Target, an MSP domain-containing protein from Rhabditida (possibly a single domain of it): MEPAELRWSSTGGMQKISLLNQSNERQAIKVKCSDNTVYRVNPVYAIVEPGQTLNVDVMRQNGSNKVDKIVFVTTRAGLEENPKNLFKPGTQSSMMVLPLLATNAAASNNQPAALTAAI

Starting design, an 84-residue minibinder: SSSAYFKKAVAKFKAAFKEFAKTGVPSKKFRKAMRSILIIAYKKKIFDSKFWKKYFDKAPEKHREAFNDALGDVRAEVDELMSQ

Co-folded model of the target and the binder:
Amino acid sequence: MEPAELRWSSTGGMQKISLLNQSNERQAIKVKCSDNTVYRVNPVYAIVEPGQTLNVDVMRQNGSNKVDKIVFVTTRAGLEENPKNLFKPGTQSSMMVLPLLATNAAASNNQPAALTAAI
Amino acid sequence: SSSAYFKKAVAKFKAAFKEFAKTGVPSKKFRKAMRSILIIAYKKKIFDSKFWKKYFDKAPEKHREAFNDALGDVRAEVDELMSQ
Repeated sequence: MEPAELRWSSTGGMQKISLLNQSNERQAIKVKCSDNTVYRVNPVYAIVEPGQTLNVDVMRQNGSNKVDKIVFVTTRAGLEENPKNLFKPGTQSSMMVLPLLATNAAASNNQPAALTAAI
Repeated sequence: SSSAYFKKAVAKFKAAFKEFAKTGVPSKKFRKAMRSILIIAYKKKIFDSKFWKKYFDKAPEKHREAFNDALGDVRAEVDELMSQ
């Protein structure tokens, strides 16, 4: 499934991303953002068991309109219980990029966005 | 007392930021000062975007990615700590 994009008004808000682990392996995830002065993501690190869904909250504060991105970095977790241990230089990983688009607040019929993606 | 506490945390961050701006290395002192400010912002429910943007813009361009990464990592630590 192709990644979607998240669209925001320039005044910000809260959105949720649902990540489904469709693989038969435990996956560790790191959620990176290109501008942590404007966006807050939670959680930043997680392990997702096969068939489980992780919910990632994304909050945008008021800020200038610009394009940003979230990068979901994933790797096989194996037996590891602390996902922070799995994101060191040289670790094999996959990446999924989610564009973050901000526009002027004049858009009146914005639906709350819920994004579902498979990892 | 809370205003004085916040001003003290900001002063410590300003000092550590001067070293970060020269080296590009988010030292233990730098991360600790950043953590203190983020804890206060969490407890007071302050939108702190302008504060971090101010210092991001003051950092030399070659060090801005390290600033952004440190901010994300320390904020994750604070969120985990405060979620209990």

The site combined the target's strands with neighbouring loops, notably one bearing Asn36 and Thr37 and another bearing Gln61. From the binder's fourth helix, Asn68 hydrogen-bonded to target Cys33 and Asn36, Leu71 rested against target Asn36 and Thr37, and Asp73 and Glu80 formed salt bridges with target Lys30 and Lys84, respectively. Binder Phe47, Ser49 and Trp52, in and just before the third helix, covered target Gln61 and Thr37. All structures and binding outcomes here were predicted in silico by a model, and none was measured.

The first candidate combined p.Lys53Ser, p.Asn68His and p.Asp79Glu, and scored far below the starting design. Binder Ser53 gained a hydrogen bond to target Thr37, while Glu79 stayed peripheral. His68 leaned on target Ser34 and Asp35 but lacked the asparagine's bond to the backbone of target Cys33. That loss may have outweighed the gains, although no single mutation could be blamed.

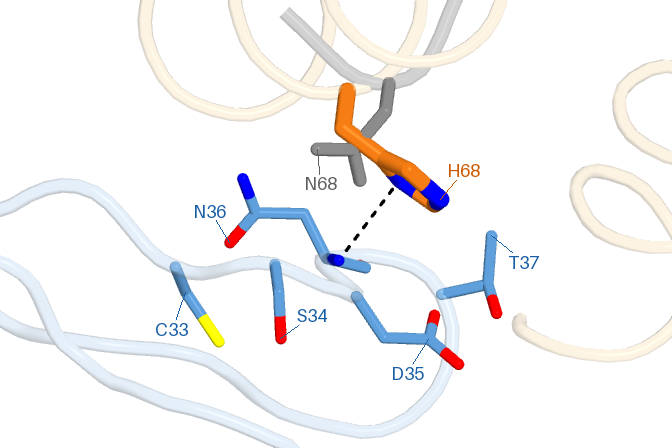
The p.Asn68His mutation beside target Cys33 through Thr37, with the old side chain gray, the new one orange and target residues blue. These views use one predicted model apiece and draw its polar contacts as dashes; the description keeps to bonds found in a majority of the models.

With p.Asp48Val, p.Asn68Gln and p.Gly72Thr, the next candidate was a much poorer predicted binder than the start. The model could not place it reliably, so its contacts were unknown. Glutamine might have overreached the backbone groups that binder Asn68 engaged, and threonine added bulk where Gly72 had skimmed target Asn36 and Val44.

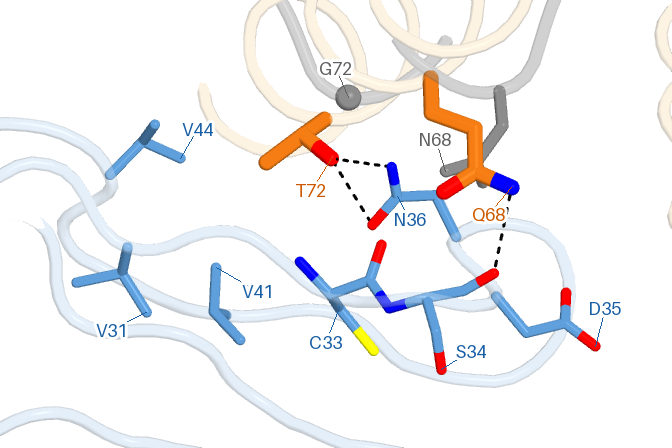
Mutations p.Asn68Gln and p.Gly72Thr near target Cys33, Asn36, Val41 and Val44.

On its own, p.Arg75Trp outperformed the starting design in silico. Binder Arg75, in the fourth helix, had bonded to the backbone of target Asn36 but also held its positive charge close to target Arg40. Tryptophan gave up the bond and kept the packing against Arg40. Removing the repulsion while offering a flat aromatic face, a common partner for arginine, probably explained the gain. This candidate became the current lead.

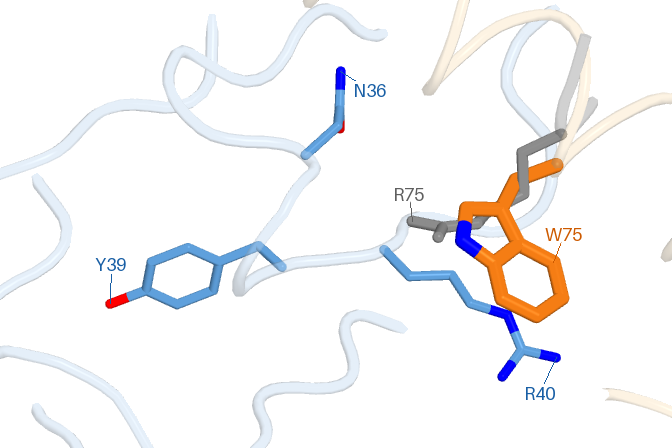
The p.Arg75Trp mutation with target Asn36, Tyr39 and Arg40.

Adding p.Phe47Thr, p.Leu71Tyr and p.Asp79Asn gave a candidate that scored far below the current lead. No dependable binding arrangement emerged. Each replaced residue had been engaged: Phe47 with target Thr37 and Gln61, Leu71 with target Asn36 and Thr37, and Asp79 in a salt bridge with target Arg40 that a neutral amide could not reproduce.

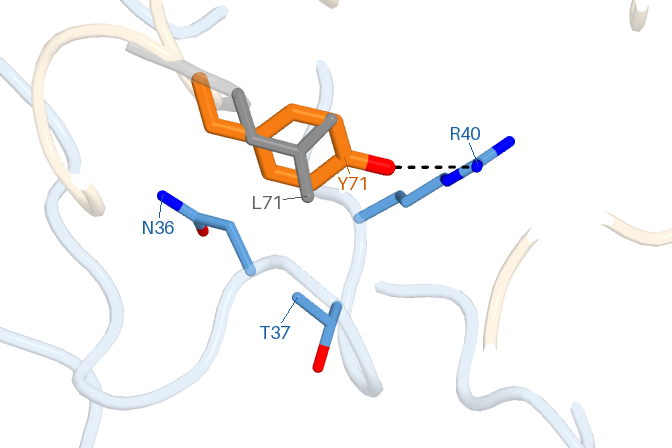
The p.Leu71Tyr mutation beside target Asn36, Thr37 and Arg40.

The single mutation p.Ser49Thr scored about level with the current lead. Binder Ser49 had only brushed target Thr37, Gln61 and Asn62, whereas threonine, larger by a methyl group, settled against Gln61. The extra contact brought no evident predicted benefit, and serine stayed.

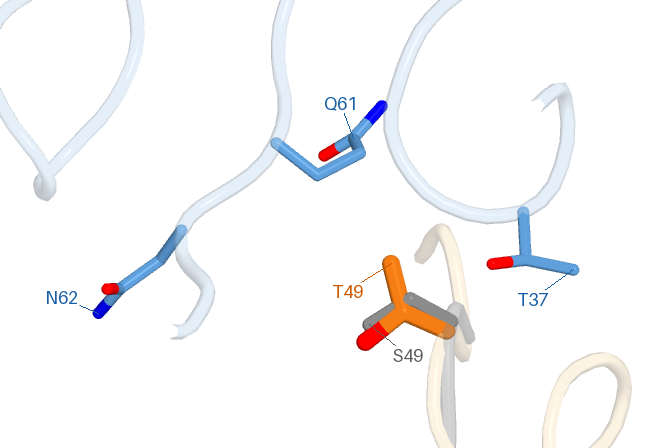
The p.Ser49Thr mutation among target Thr37, Gln61 and Asn62.

A candidate carrying p.Phe6Arg, p.Phe47Asn and p.Asp73Glu was a better predicted binder than the current lead. In the binder's loop, Asn47 preserved the packing against target Gln61 and added a hydrogen bond to the backbone of target Asn62. Glu73, a methylene longer than the weakly engaged aspartate, lay against target Tyr45 and hydrogen-bonded to it. Position 6, in the binder's first helix, made no lasting target contact either way. Elsewhere, binder Glu65 paired with target Lys32, while Ala76 left target Val44. The credit could not be divided here, and all three mutations were carried forward.

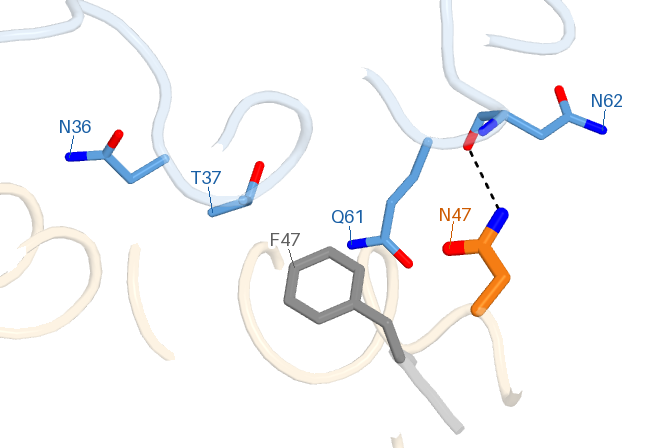
The p.Phe47Asn mutation with target Thr37, Gln61 and Asn62.

Together, p.Asn47Tyr, p.Trp52Tyr and p.Glu73Asp greatly underperformed the current lead in silico. Binder Tyr47 bonded to the target backbone at Asn36 instead of Asn62, and Tyr52 only grazed target Thr37, which the larger tryptophan had covered. Asp73 exchanged target Tyr45 for a salt bridge with target Lys30. The new contacts apparently did not repay those lost.

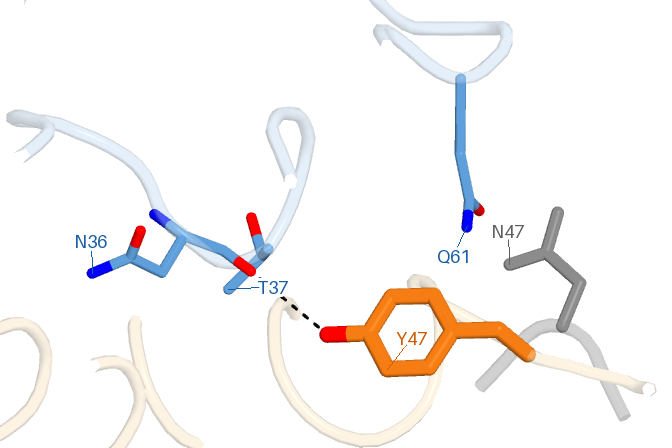
The p.Asn47Tyr mutation near target Asn36, Thr37 and Gln61, with the old binder laid onto the new pose.

Combining p.Ser49Ala, p.Asn68Arg and p.Asp69Asn produced a far poorer predicted binder. Its position on the target was uncertain. Binder Ser49 and Asp69 had made only glancing contacts, so suspicion fell on position 68, where a long, charged arginine seemed unlikely to reproduce asparagine's close bonding to target Cys33 and Asn36.

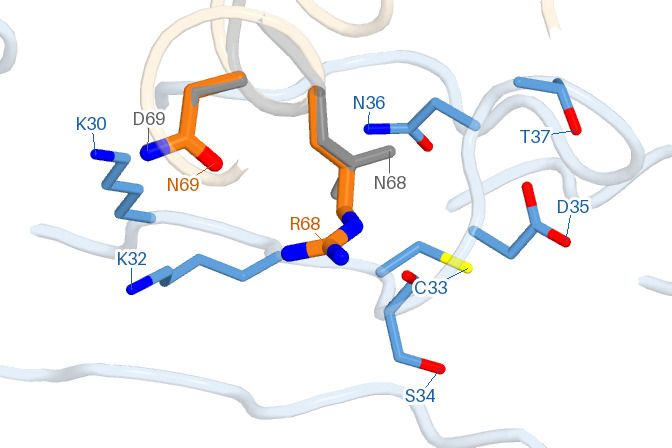
Mutations p.Asn68Arg and p.Asp69Asn near target Lys32, Cys33 and Asn36, with the variant laid onto the earlier design's pose.

Tried alone, p.Gly72Leu scored far below the current lead. Binder Gly72 had lightly touched target Asn36 and Val44, and leucine pressed against both, as well as target Val41. More contact thus did not mean a better fit. Having no side chain, glycine probably let the fourth helix lie close to the target.

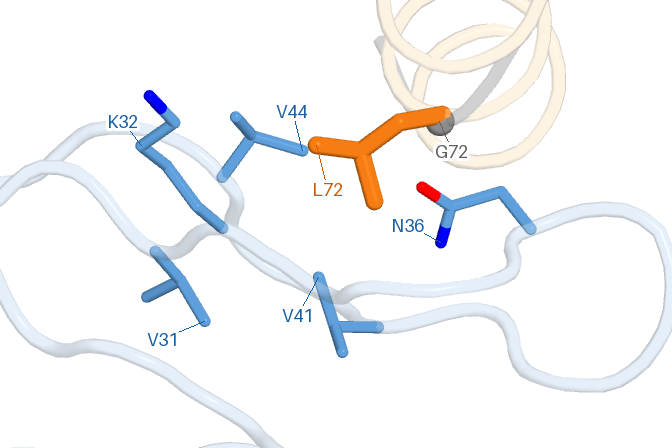
The p.Gly72Leu mutation facing target Asn36, Val41 and Val44.

The set p.Lys53Ala, p.Glu65Asp and p.Gly72Asp underperformed heavily in silico. The model found no convincing complex. Shortening binder Glu65 could have strained its salt bridge with target Lys32, and Asp72 brought both bulk and charge to the glycine's position. Binder Lys53 had scarcely reached target Thr37.

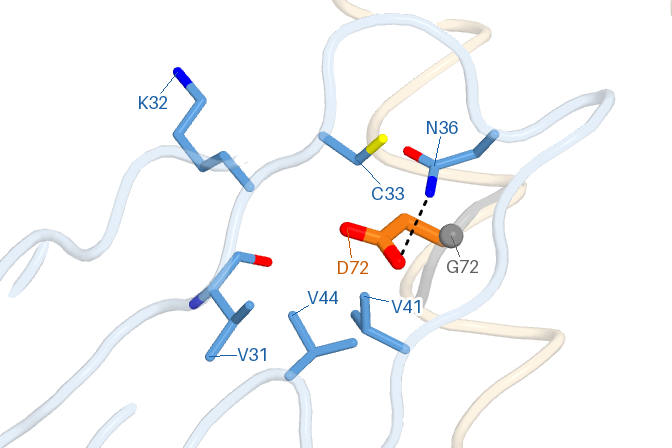
The p.Gly72Asp mutation near target Lys32, Asn36, Val41 and Val44.

Three adjacent mutations, p.Asn47His, p.Asp48Gln and p.Ser49Asn, roughly matched the current lead in silico. Binder Gln48 lost the aspartate's hydrogen bond to target Gln61, but His47 supplied one, and Asn49 took over the bond from position 47 to the backbone of target Asn62. The same target residues were served by different partners, which may explain the tie. These mutations were not kept.

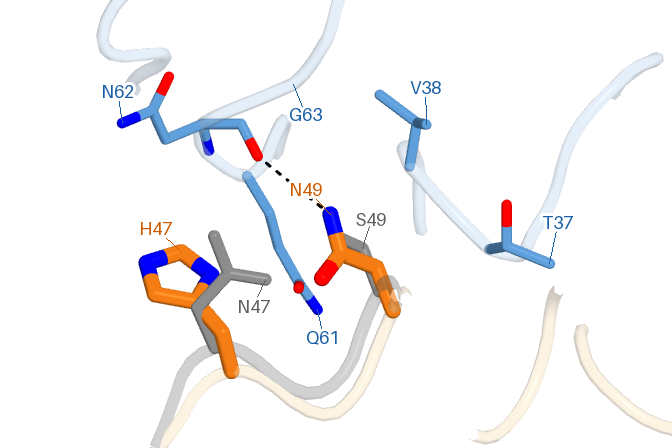
Mutations p.Ser49Asn and p.Asn47His beside target Thr37, Val38, Gln61 and Asn62.

With p.Asp69Glu, p.Ala76Asp and p.Asp79Ser, the candidate scored far below the current lead. Binder Asp76 formed a salt bridge with target Arg40 in place of alanine's packing against target Asn42, Ser79 engaged that asparagine, and Glu69 had no persistent partner. The binder also sat differently on the target, so these plausible contacts belonged to another, apparently less favorable, arrangement.

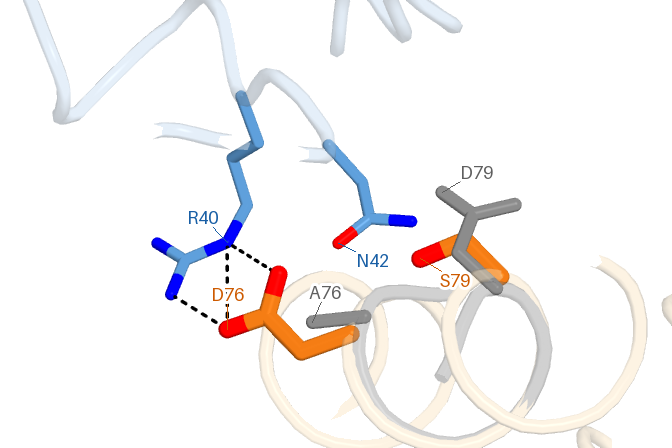
Mutations p.Ala76Asp and p.Asp79Ser near target Arg40 and Asn42, with the old binder laid onto the new pose.

A candidate bearing p.Ser49Leu, p.Asn68His and p.Leu71Gln was a much poorer predicted binder. It had no reliable placement. Binder Asn68 and Leu71 had both held target Asn36, so replacing them together may have undone the fit to that loop, though the bulkier Leu49 could also have contributed.

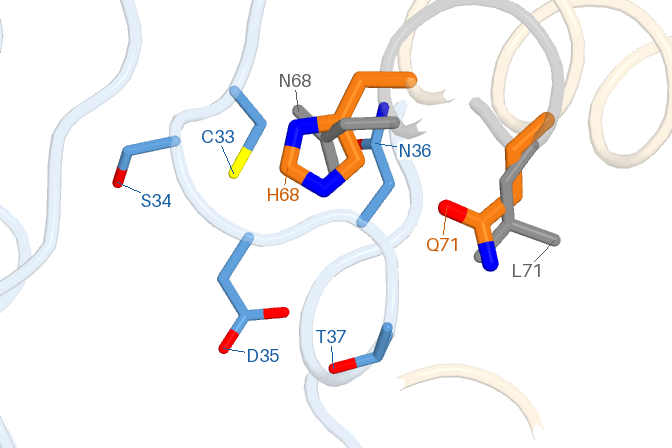
Mutations p.Asn68His and p.Leu71Gln alongside target Cys33 through Thr37.

By itself, p.Glu80Gln greatly underperformed the current lead in silico. The model no longer settled on a binding position, even though binder Glu80 had only grazed target Asn42. The contacts did not explain this result, although losing a negative charge might have mattered against a site rich in basic residues.

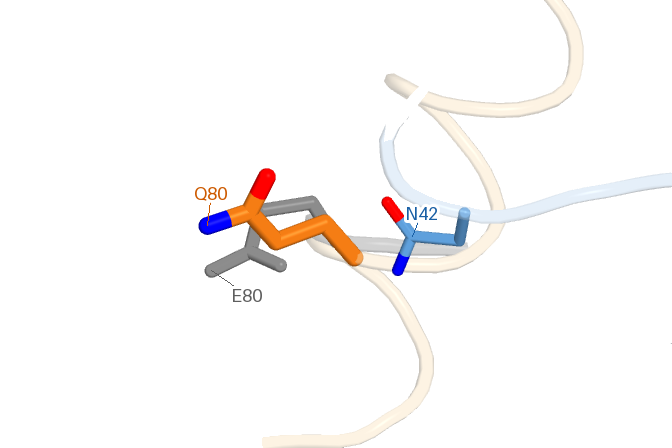
The p.Glu80Gln mutation near target Asn42, with the variant laid onto the earlier design's pose.

When p.Tyr42Phe and p.Leu71Tyr accompanied p.Glu80Gln, the candidate scored far below the current lead. Binder Tyr71 traded target Thr37 for packing and a hydrogen bond with target Arg40, and Gln80 bonded to target Asn42. The binder's own position 42 stayed off the interface. Meanwhile, binder Asn47 lost target Gln61 and Asn62, and Trp52 lost target Thr37, suggesting that gains on one side came at the other's expense.

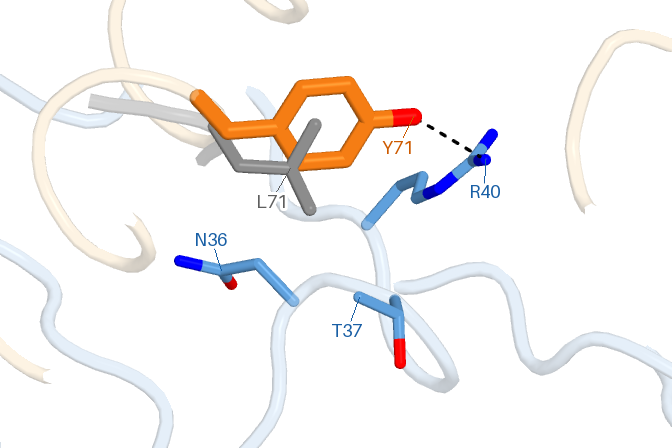
The p.Leu71Tyr mutation with target Asn36, Thr37 and Arg40.

The combination of p.Tyr42His, p.Phe56Tyr and p.Leu71Ile outperformed the current lead in silico. Neither His42 nor Tyr56 of the binder touched the target consistently, and Ile71 kept target Asn36 while releasing Thr37. The gains lay elsewhere: binder Ser49 now packed against target Val38, Trp75 against target Val41, and Ala76 against target Val44. A subtle reseating of the helices may have improved this nonpolar fit, but no mutation was isolated as the cause. All three entered the current lead.

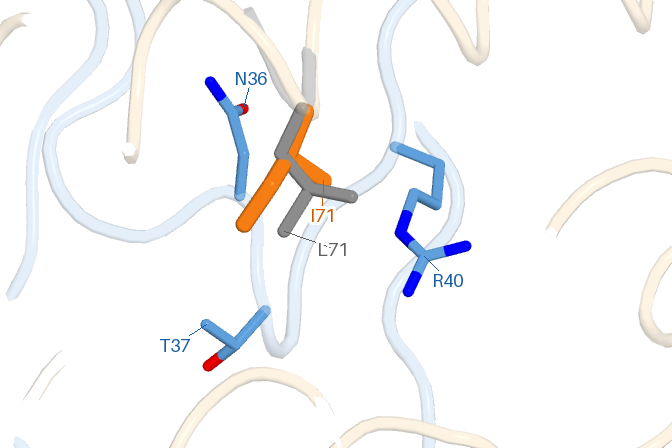
The p.Leu71Ile mutation next to target Asn36, Thr37 and Arg40.

The lone reversion p.Glu73Asp made a far poorer predicted binder. The shorter side chain lost its hydrogen bond and close packing with target Tyr45. Binder Trp75 also parted from target Val41, Ala76 from target Asn42, and Glu77 from target Lys84. Because the charge was unchanged, glutamate's reach appeared to be what counted.

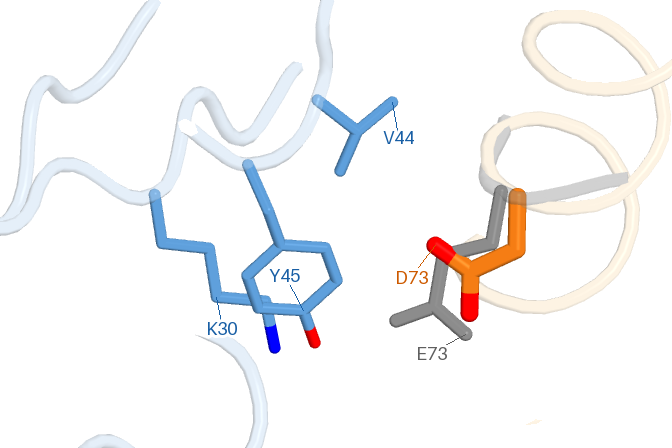
The p.Glu73Asp mutation among target Lys30, Val44 and Tyr45.

Introducing p.Ile71Leu, p.Gly72Gln and p.Val74Ala left the candidate scoring far below the current lead. Binder Leu71 regained target Thr37, Gln72 bonded to the backbone of target Val31 and pressed on target Asn36 and Val44, and position 74 remained uninvolved. However, packing against target Val38, Val41 and Asn42 disappeared, consistent with a side chain at binder position 72 disturbing the wider fit.

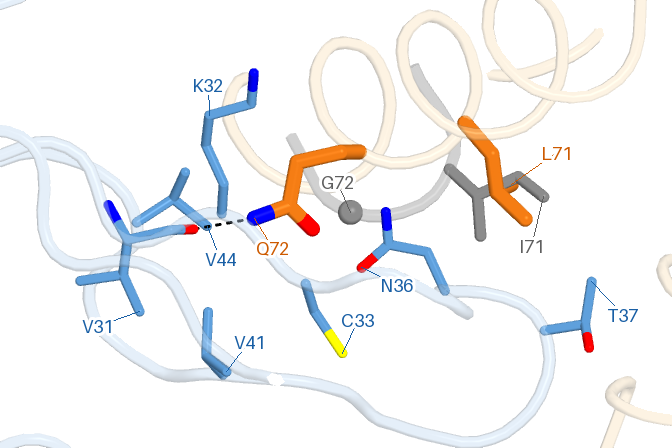
Mutations p.Gly72Gln and p.Ile71Leu near target Val31, Asn36, Thr37 and Val44.

A candidate with p.Asn47Ser, p.Asp48Ala and p.Glu80His underperformed the current lead in silico. Binder Ser47 bonded to target Gln61 but no longer to the backbone of target Asn62. Ala48 surrendered a salt bridge with target Arg40 and a hydrogen bond to target Gln61, and His80 found no regular partner. The thinner polar network was a likely cause.

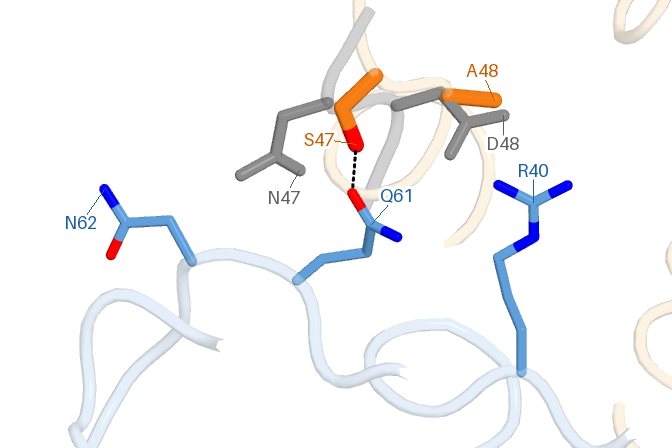
Mutations p.Asn47Ser and p.Asp48Ala beside target Arg40, Gln61 and Asn62.

The best design overall carried p.Phe6Arg, p.Tyr42His, p.Phe47Asn, p.Phe56Tyr, p.Leu71Ile, p.Asp73Glu and p.Arg75Trp. It scored far above the start, with a confidently predicted interface.

Final design: SSSAYRKKAVAKFKAAFKEFAKTGVPSKKFRKAMRSILIIAHKKKINDSKFWKKYYDKAPEKHREAFNDAIGEVWAEVDELMSQ

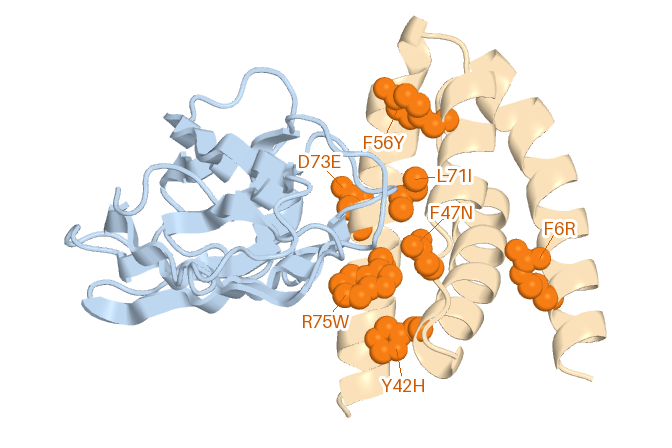
The whole final complex, with the target pale blue, the binder pale orange and side chains that differ from the start as orange spheres.

For this target, the predictions favored a binder whose fourth helix lay close to the surface. Single mutations gave the firmest lessons: tryptophan rather than arginine at binder position 75 against target Arg40, glycine at 72, a glutamate at 73 long enough to reach target Tyr45, and, for unclear reasons, glutamate rather than glutamine at 80. Binder Asn68 supplied a compact amide for the backbone of target Cys33 and Asn36, and every candidate replacing it fared much worse, though always with other mutations present. Nonpolar binder residues provided further packing, with Ile71 on target Asn36, Ala76 on target Asn42 and Val44, and Trp52 on target Thr37.

Around that core, the favored design used acidic side chains, pairing binder Asp48, Glu65 and Glu77 with target Arg40, Lys32 and Lys84, respectively, and bonding Asp79 to target Asn42. Binder positions 47 to 49 tolerated another polar combination that still bonded to target Gln61 and Asn62. The predictions argued against positive charge beside target Arg40, bulk at binder position 72, a shorter acid at 73, and new local contacts won at the cost of the surrounding fit.